# Shaping a nanobody against YsnE

A helical tyrosine stands out on the putative N-acetyltransferase YsnE, offering a binder both a ring to lean on and a hydroxyl for hydrogen bonding. All structures and outcomes here reflect how a computational model sees the interface; none was measured in a lab.

Target sequence: MSITIALEPPRQEGVLRLLDMSDTYAQSLYPPESNHLVEVSTLEKPTVNFFVARNDSAIVGCCALVEVGDGTAEIKRMFVDPAARGLKVASKLMNALEAAAAEKKLRAVRLETGIYQPEAIALYRKYGYVEIEPFGGYLPDPLSLFMEKRLS

Starting nanobody: QVQLQESGGGLVQAGGSLRLSCAASGNINSNSYWGWYRQAPGKEREFVASINSGGRPYYADSVKGRFTISRDNAKNTVYLQMNSLKPEDTAVYYCAVIQPISPIFFRYKPYWGQGTQVTVSS

Predicted structure:
Amino acid sequence: MSITIALEPPRQEGVLRLLDMSDTYAQSLYPPESNHLVEVSTLEKPTVNFFVARNDSAIVGCCALVEVGDGTAEIKRMFVDPAARGLKVASKLMNALEAAAAEKKLRAVRLETGIYQPEAIALYRKYGYVEIEPFGGYLPDPLSLFMEKRLS
Amino acid sequence: QVQLQESGGGLVQAGGSLRLSCAASGNINSNSYWGWYRQAPGKEREFVASINSGGRPYYADSVKGRFTISRDNAKNTVYLQMNSLKPEDTAVYYCAVIQPISPIFFRYKPYWGQGTQVTVSS
Repeated sequence: MSITIALEPPRQEGVLRLLDMSDTYAQSLYPPESNHLVEVSTLEKPTVNFFVARNDSAIVGCCALVEVGDGTAEIKRMFVDPAARGLKVASKLMNALEAAAAEKKLRAVRLETGIYQPEAIALYRKYGYVEIEPFGGYLPDPLSLFMEKRLS
Repeated sequence: QVQLQESGGGLVQAGGSLRLSCAASGNINSNSYWGWYRQAPGKEREFVASINSGGRPYYADSVKGRFTISRDNAKNTVYLQMNSLKPEDTAVYYCAVIQPISPIFFRYKPYWGQGTQVTVSS
């Protein structure tokens, strides 16, 4: 199997490429108050479990499980190189992320995503995430969808 | 609709150089990423190099220091200068333009060229 998922440092050229692509597109579509992008330095914190997907040696996807400290965590920076679509990269990232959440005995995993991301929304619904009210420091936003999966 | 045409491939001795070109036609989004990917026989397509709209390049570890990507916005063309070529660089090289396809839907679509063969003999 050519796609592998592992915990890796986020400050790598292949990851920076993906984050740059994701940032540029999000900033072109959403006003700043609706963009909830996380900088690389934040992803390096000990509370962040950063997953990297590789096709052989090349980095093709990433995501982060960001522990909040109250028994919950947030999914951030889920992104797959569009050239790698059709290799089930996003599903493999979700599987690894959820396995880590279960091992850490988190009670819930949450996320925010833009309403114009139907593939991401469909993936999260497939994984059992349901819509919730804004959480943490998020304000209500008609361009944002907030979702949660309870693990226990 | 975006169409891409690669050129500049060929046969070269190890240690030699080639310059690939990729010309695009159609409506190119200003936020598009341009890239080169390659596929050797029996392997999956792999990332080689990309350049963002602001001109910042990214390289696979296997080619960093040897390959240089550049872009000519006036000609809608991206280039890959390949120096110090090795037999393991032998592959079909594909140009890609990755751009948003709808402001209503946050979707990317990669557009591919037909590929150009690069063969590096030892």

That tyrosine is the target's Tyr25, and the nanobody's CDR3 loop gathers around it. CDR1 and CDR2 meet the target's helix from Glu13 to Thr24, while framework residues reach its Asp81 and Ala83. Each variant is made from the baseline, the best design so far.

## 1. Y58R, F105Y and Y108F

What happens when three binder aromatics change together?

Y58R, F105Y and Y108F are predicted to diminish binding sharply, so the baseline stays. In it, binder Tyr58 lies along the target's Glu13, Leu16, Arg17 and Asp20. Binder Phe105 touches target Pro118, and binder Tyr108 nestles among target Met21, Tyr25, Phe79 and Pro82. The variant cannot be placed reliably. Arginine may be repelled by target Arg17, but no edit can be blamed alone.

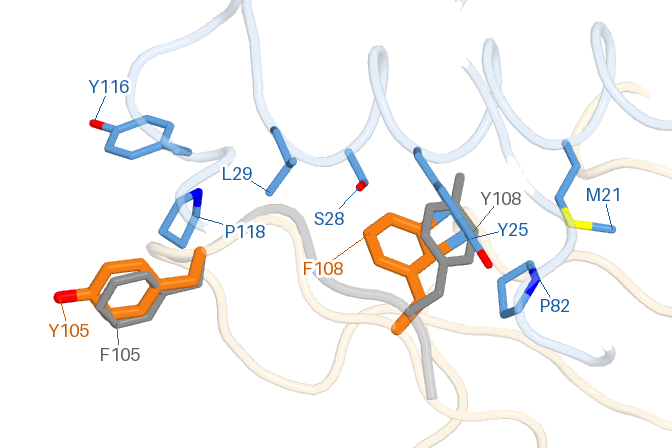
Y108F and F105Y, with old side chains gray, new ones orange and target residues, including Met21, Tyr25 and Pro118, blue. Dashes in these pictures mark polar contacts in a single prediction; the text goes by what most predictions agree on, which may be fewer bonds.

## 2. I101T and I104L

Does replacing two CDR3 isoleucines matter?

I101T and I104L leave predicted binding about the same and are not kept. Binder Ile101 only grazes target Tyr25, as binder Ile104 does target Tyr116. Neither replacement makes a lasting contact, suggesting that these side chains contribute little.

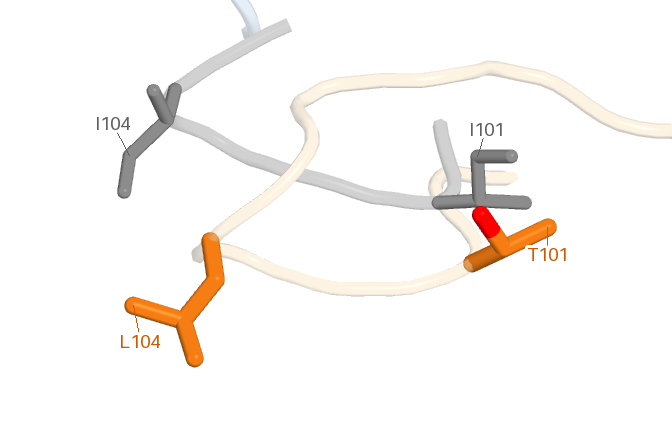
I104L and I101T, with the old binder overlaid on the new pose and no target residue near enough to draw.

## 3. Y58W, F106E and R107N

How does a larger CDR2 ring fare alongside polar CDR3 edits?

With Y58W, F106E and R107N, predicted binding is roughly unchanged, and the baseline stands. Binder Trp58 still covers target Arg17 and Asp20. Binder Glu106 gives up phenylalanine's packing around target Tyr25 and Leu29, and binder Asn107 loses the salt bridge to target Glu119. The pose shifts, and the contacts do not explain why these losses cost so little.

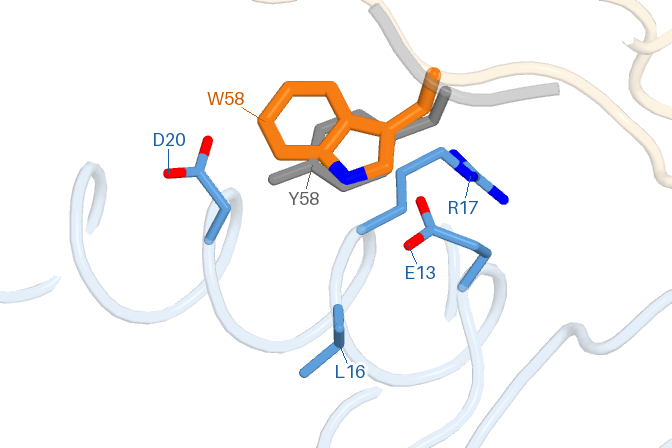
Y58W beside target Glu13, Leu16, Arg17 and Asp20.

## 4. N52I, Y59F and F105W

What follows from a less polar CDR2 and a bulkier CDR3 ring?

N52I, Y59F and F105W are predicted to diminish binding and are dropped. Isoleucine cannot replace binder Asn52's hydrogen bond to target Asp20, which is one plausible cause. Binder Tyr59 and Phe105 hydrogen-bond through their backbones, but without a trustworthy pose the fate of those bonds is unknown.

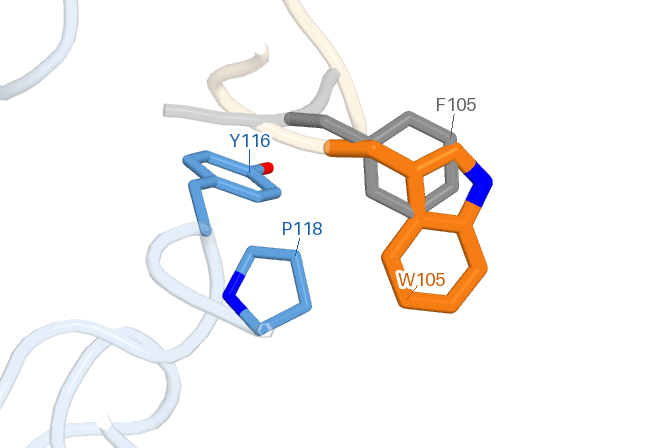
F105W with target Tyr116 and Pro118.

## 5. F106Y and Y108W

What comes of exchanging two CDR3 rings near target Tyr25?

F106Y and Y108W are predicted to boost binding greatly, and both enter the baseline. Binder Trp108 lies against target Thr24, Tyr25, Phe79 and Pro82, keeping the backbone hydrogen bond to target Arg85. Binder Tyr106 rests on target Tyr25, Ser28 and Leu29. Tryptophan's broader ring may fill its largely hydrophobic patch better, though the two edits are not separated here.

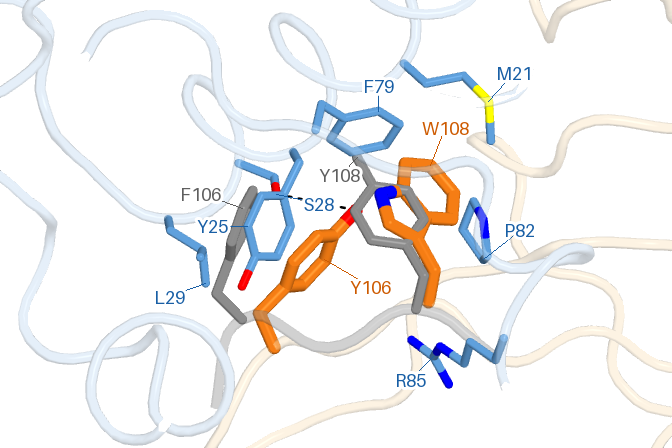
F106Y and Y108W among target residues including Tyr25, Leu29, Phe79 and Pro82.

## 6. Y33D, Y59H and Y106R

How do ionizable side chains compare with three binder tyrosines?

Y33D, Y59H and Y106R are predicted to diminish binding greatly, and none is retained. Binder Tyr33 hydrogen-bonds to target Asp20, Thr24 and the Met21 backbone. Its replacement merely touches Met21 and probably puts negative charge too near Asp20. Binder Arg106 leaves the helix for target Gln117, while binder His59 preserves the backbone bond to target Glu13. The loss may therefore stem from position 33, position 106 or both.

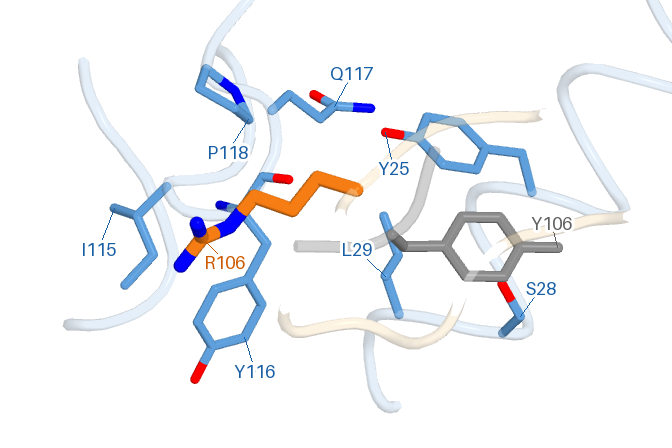
Y106R with target residues including Tyr25, Leu29 and Gln117.

## 7. Y33F and Y58F

What if two binder tyrosines lose their hydroxyls?

Y33F and Y58F make little difference to predicted binding, so the baseline holds. Binder Phe33 sits against target Asp20, Met21 and Thr24, and binder Phe58 against target Leu16, Arg17 and Asp20. Both lose their hydrogen bonds. Either ring packing suffices, or the edits offset each other.

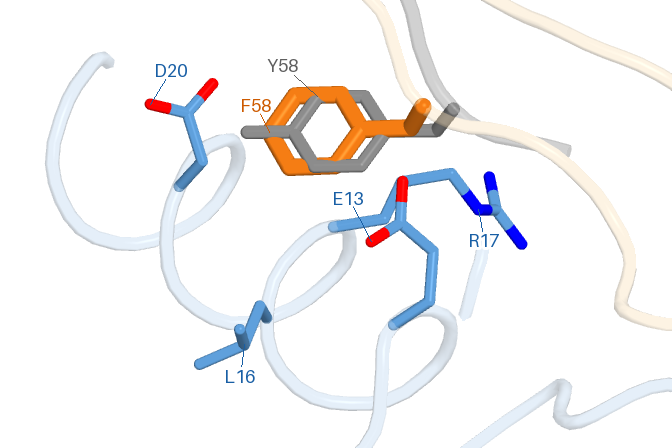
Y58F alongside target Glu13, Leu16, Arg17 and Asp20.

## 8. Y58K and Y106W

What do a lysine in CDR2 and another tryptophan in CDR3 bring?

Y58K and Y106W are predicted to diminish binding severely and are discarded. No dependable pose emerges. Lysine, like arginine earlier, replaces a well-seated ring with positive charge near target Arg17. Tryptophan might also fit poorly where binder Tyr106 meets target Ser28 and Leu29.

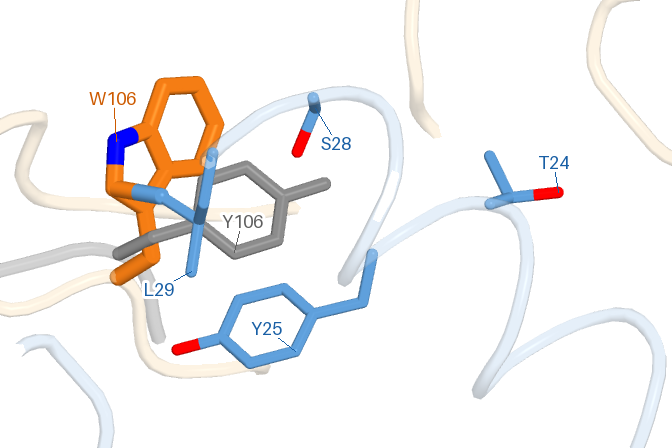
Y106W with target Thr24, Tyr25, Ser28 and Leu29.

## 9. Y58F

What does removing only binder Tyr58's hydroxyl do?

Y58F is predicted to boost binding and joins the baseline. The ring stays against target Leu16, Arg17 and Asp20, giving up the Asp20 hydrogen bond and the Glu13 contact. Elsewhere, binder Phe105 and Tyr106 gain backbone bonds to target Tyr25 and Tyr116, respectively. Packing seems to be what counts at position 58. Since adding Y33F erases the gain in variant 7, binder Tyr33's hydroxyl probably does help.

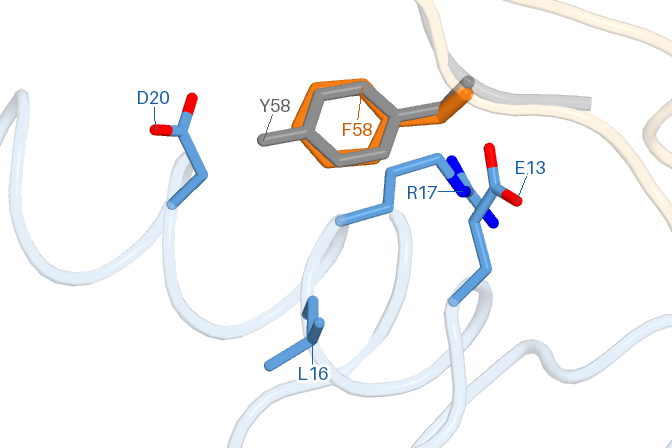
Y58F against target Glu13, Leu16, Arg17 and Asp20.

## 10. I104Y

How does a tyrosine fare at the fringe of the interface?

I104Y is predicted to diminish binding, so isoleucine stays. Binder Ile104 brushes target Leu29 and Tyr116, and the new ring only skims the latter. Binder Ser102 and Phe105 lose their backbone bonds to target Tyr25, suggesting that the added bulk disturbs the loop for little return.

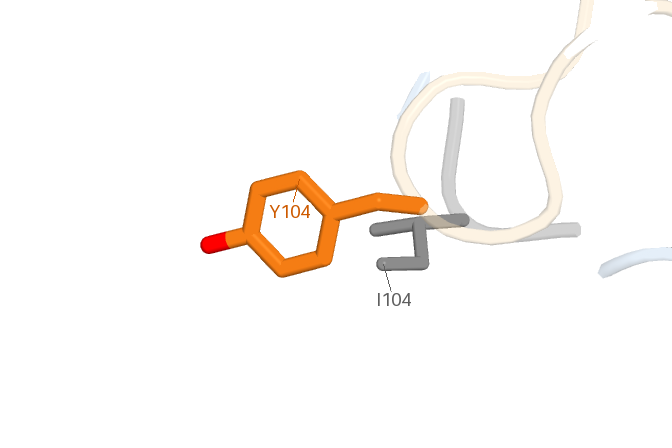
I104Y, with no target residue close enough to show.

## 11. W34M, G55R, R107G and P110V

What results from editing all three CDRs at once?

Together, W34M, G55R, R107G and P110V are predicted to boost binding, and all are carried forward. Binder positions 34 and 55 have no persistent target contact before or after. Binder Gly107 keeps the backbone bond to target Tyr25, which needs no side chain. Binder Val110 reaches target Pro82 as well as Ala83, a possible source of the gain.

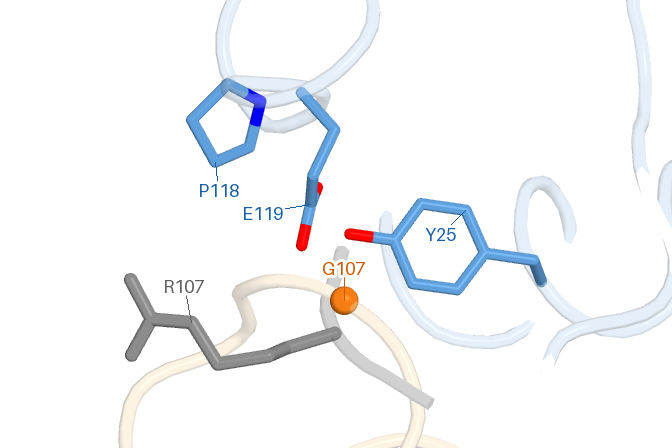
R107G with target Tyr25, Pro118 and Glu119.

## 12. V110P

What happens when proline returns to binder position 110?

V110P is predicted to diminish binding, and valine remains. Proline touches target Pro82 but not Ala83, and binder Tyr33 loses its packing against target Thr24. This single reversal supports a contribution from valine, perhaps because its branched side chain covers both loop residues without proline's backbone constraint.

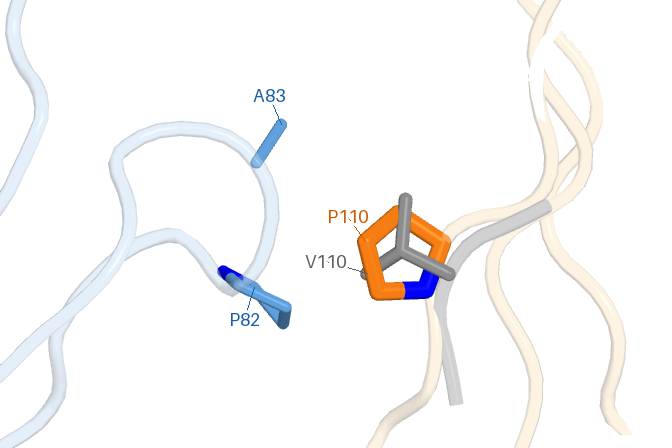
V110P beside target Pro82 and Ala83.

## 13. Y106G

What if binder position 106 has no side chain?

Y106G leaves predicted binding about level and is not adopted. In this baseline, binder Tyr106 leans on target Tyr116 and Pro118. Glycine instead forms a backbone bond to target Arg85, while binder Pro103 picks up target Tyr116. The loop appears able to rearrange and compensate.

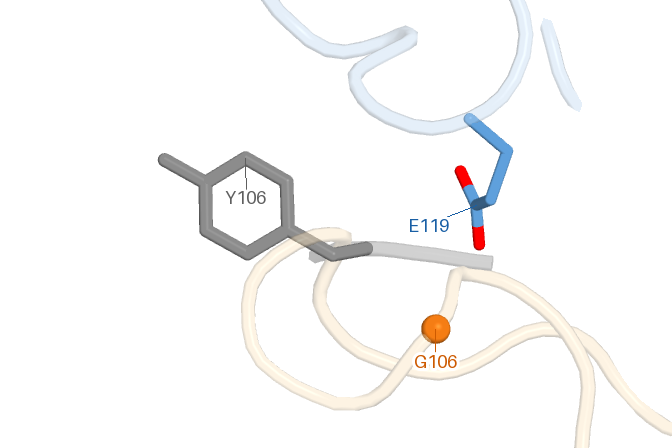
Y106G with target Glu119, the old binder overlaid on the new pose.

## 14. S50Y, N52H, R56M and W108D

How does a remodelled CDR2 combine with an aspartate in CDR3?

S50Y, N52H, R56M and W108D are predicted to diminish binding steeply, leaving the baseline in place. Binder Ser50 hardly reaches target Arg17, but binder Asn52 and Arg56 hold target Asp20 by a hydrogen bond and a salt bridge. The variant's placement is uncertain. Methionine cannot keep that bridge, and burying aspartate among target Met21, Tyr25, Phe79 and Pro82 is probably costly, though the effects cannot be separated.

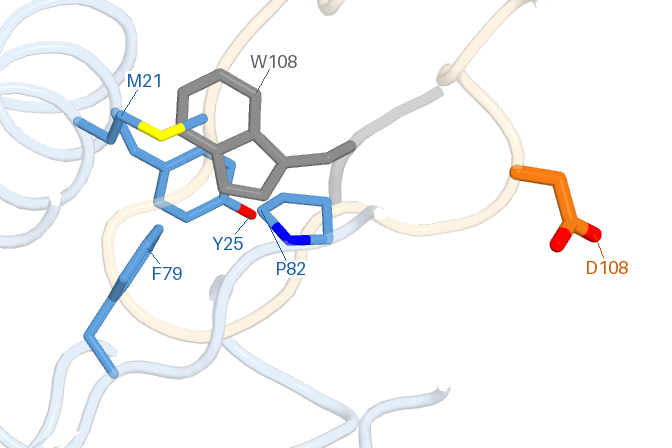
W108D with target Met21, Tyr25, Phe79 and Pro82, the variant overlaid on the earlier design's pose.

## 15. I101V, S102Y and F105P

What happens when the CDR3 tip gains one aromatic ring and loses another?

I101V, S102Y and F105P are predicted to boost binding and form the new baseline. Binder Tyr102 settles on target Leu29, whereas serine has no steady contact, and binder Tyr106 now joins it there. Binder Val101 stays clear of the target, and binder Pro105 drops a faint contact with target Tyr116. The new packing may explain the gain, with proline possibly helping to shape the loop.

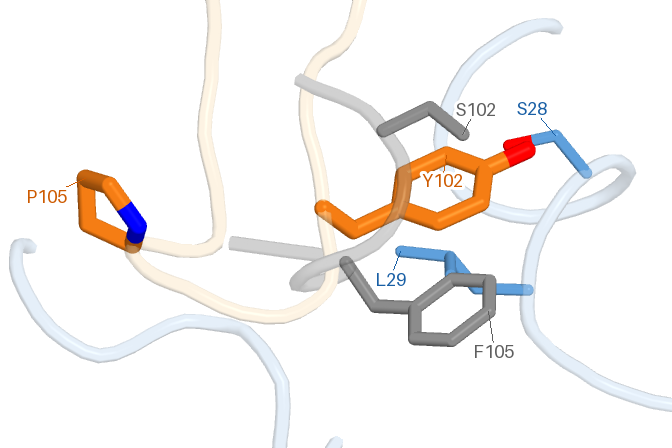
S102Y and F105P with target Ser28 and Leu29.

## The resulting design

Variant 15 is the best overall, with far stronger predicted binding than the starting nanobody. It carries W34M, G55R, Y58F, I101V, S102Y, F105P, F106Y, R107G, Y108W and P110V.

Final sequence: QVQLQESGGGLVQAGGSLRLSCAASGNINSNSYMGWYRQAPGKEREFVASINSGRRPFYADSVKGRFTISRDNAKNTVYLQMNSLKPEDTAVYYCAVIQPVYPIPYGWKVYWGQGTQVTVSS

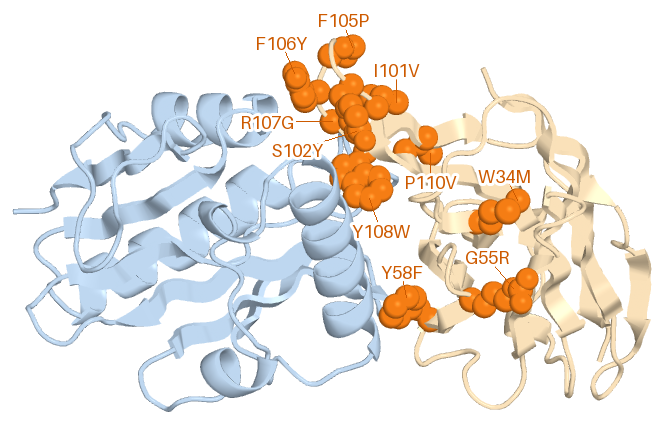
The whole final complex, with the target pale blue, the binder pale orange and side chains that differ from the start as orange spheres.

## What YsnE wants from a binder

Along the target's helix, the predictions favor aromatic rings: phenylalanine at binder position 58, against target Leu16 and Arg17, and tyrosine at 33, hydrogen-bonding to target Asp20 and Thr24. Binder Asn52 and Arg56 give Asp20 further polar partners.

In CDR3, they favor valine at 110, over target Pro82 and Ala83. Combined edits also point to tryptophan at 108, among target Met21, Tyr25, Phe79 and Pro82, and to tyrosine at 102, on target Leu29. Binder positions 106 and 107 can each tolerate glycine.

The predictions disfavor tyrosine at binder position 104 and proline at 110. Less certainly, because these edits never appear alone, they argue against positive charge at 58, aspartate at 33 or 108, and removing the polar partners of target Asp20.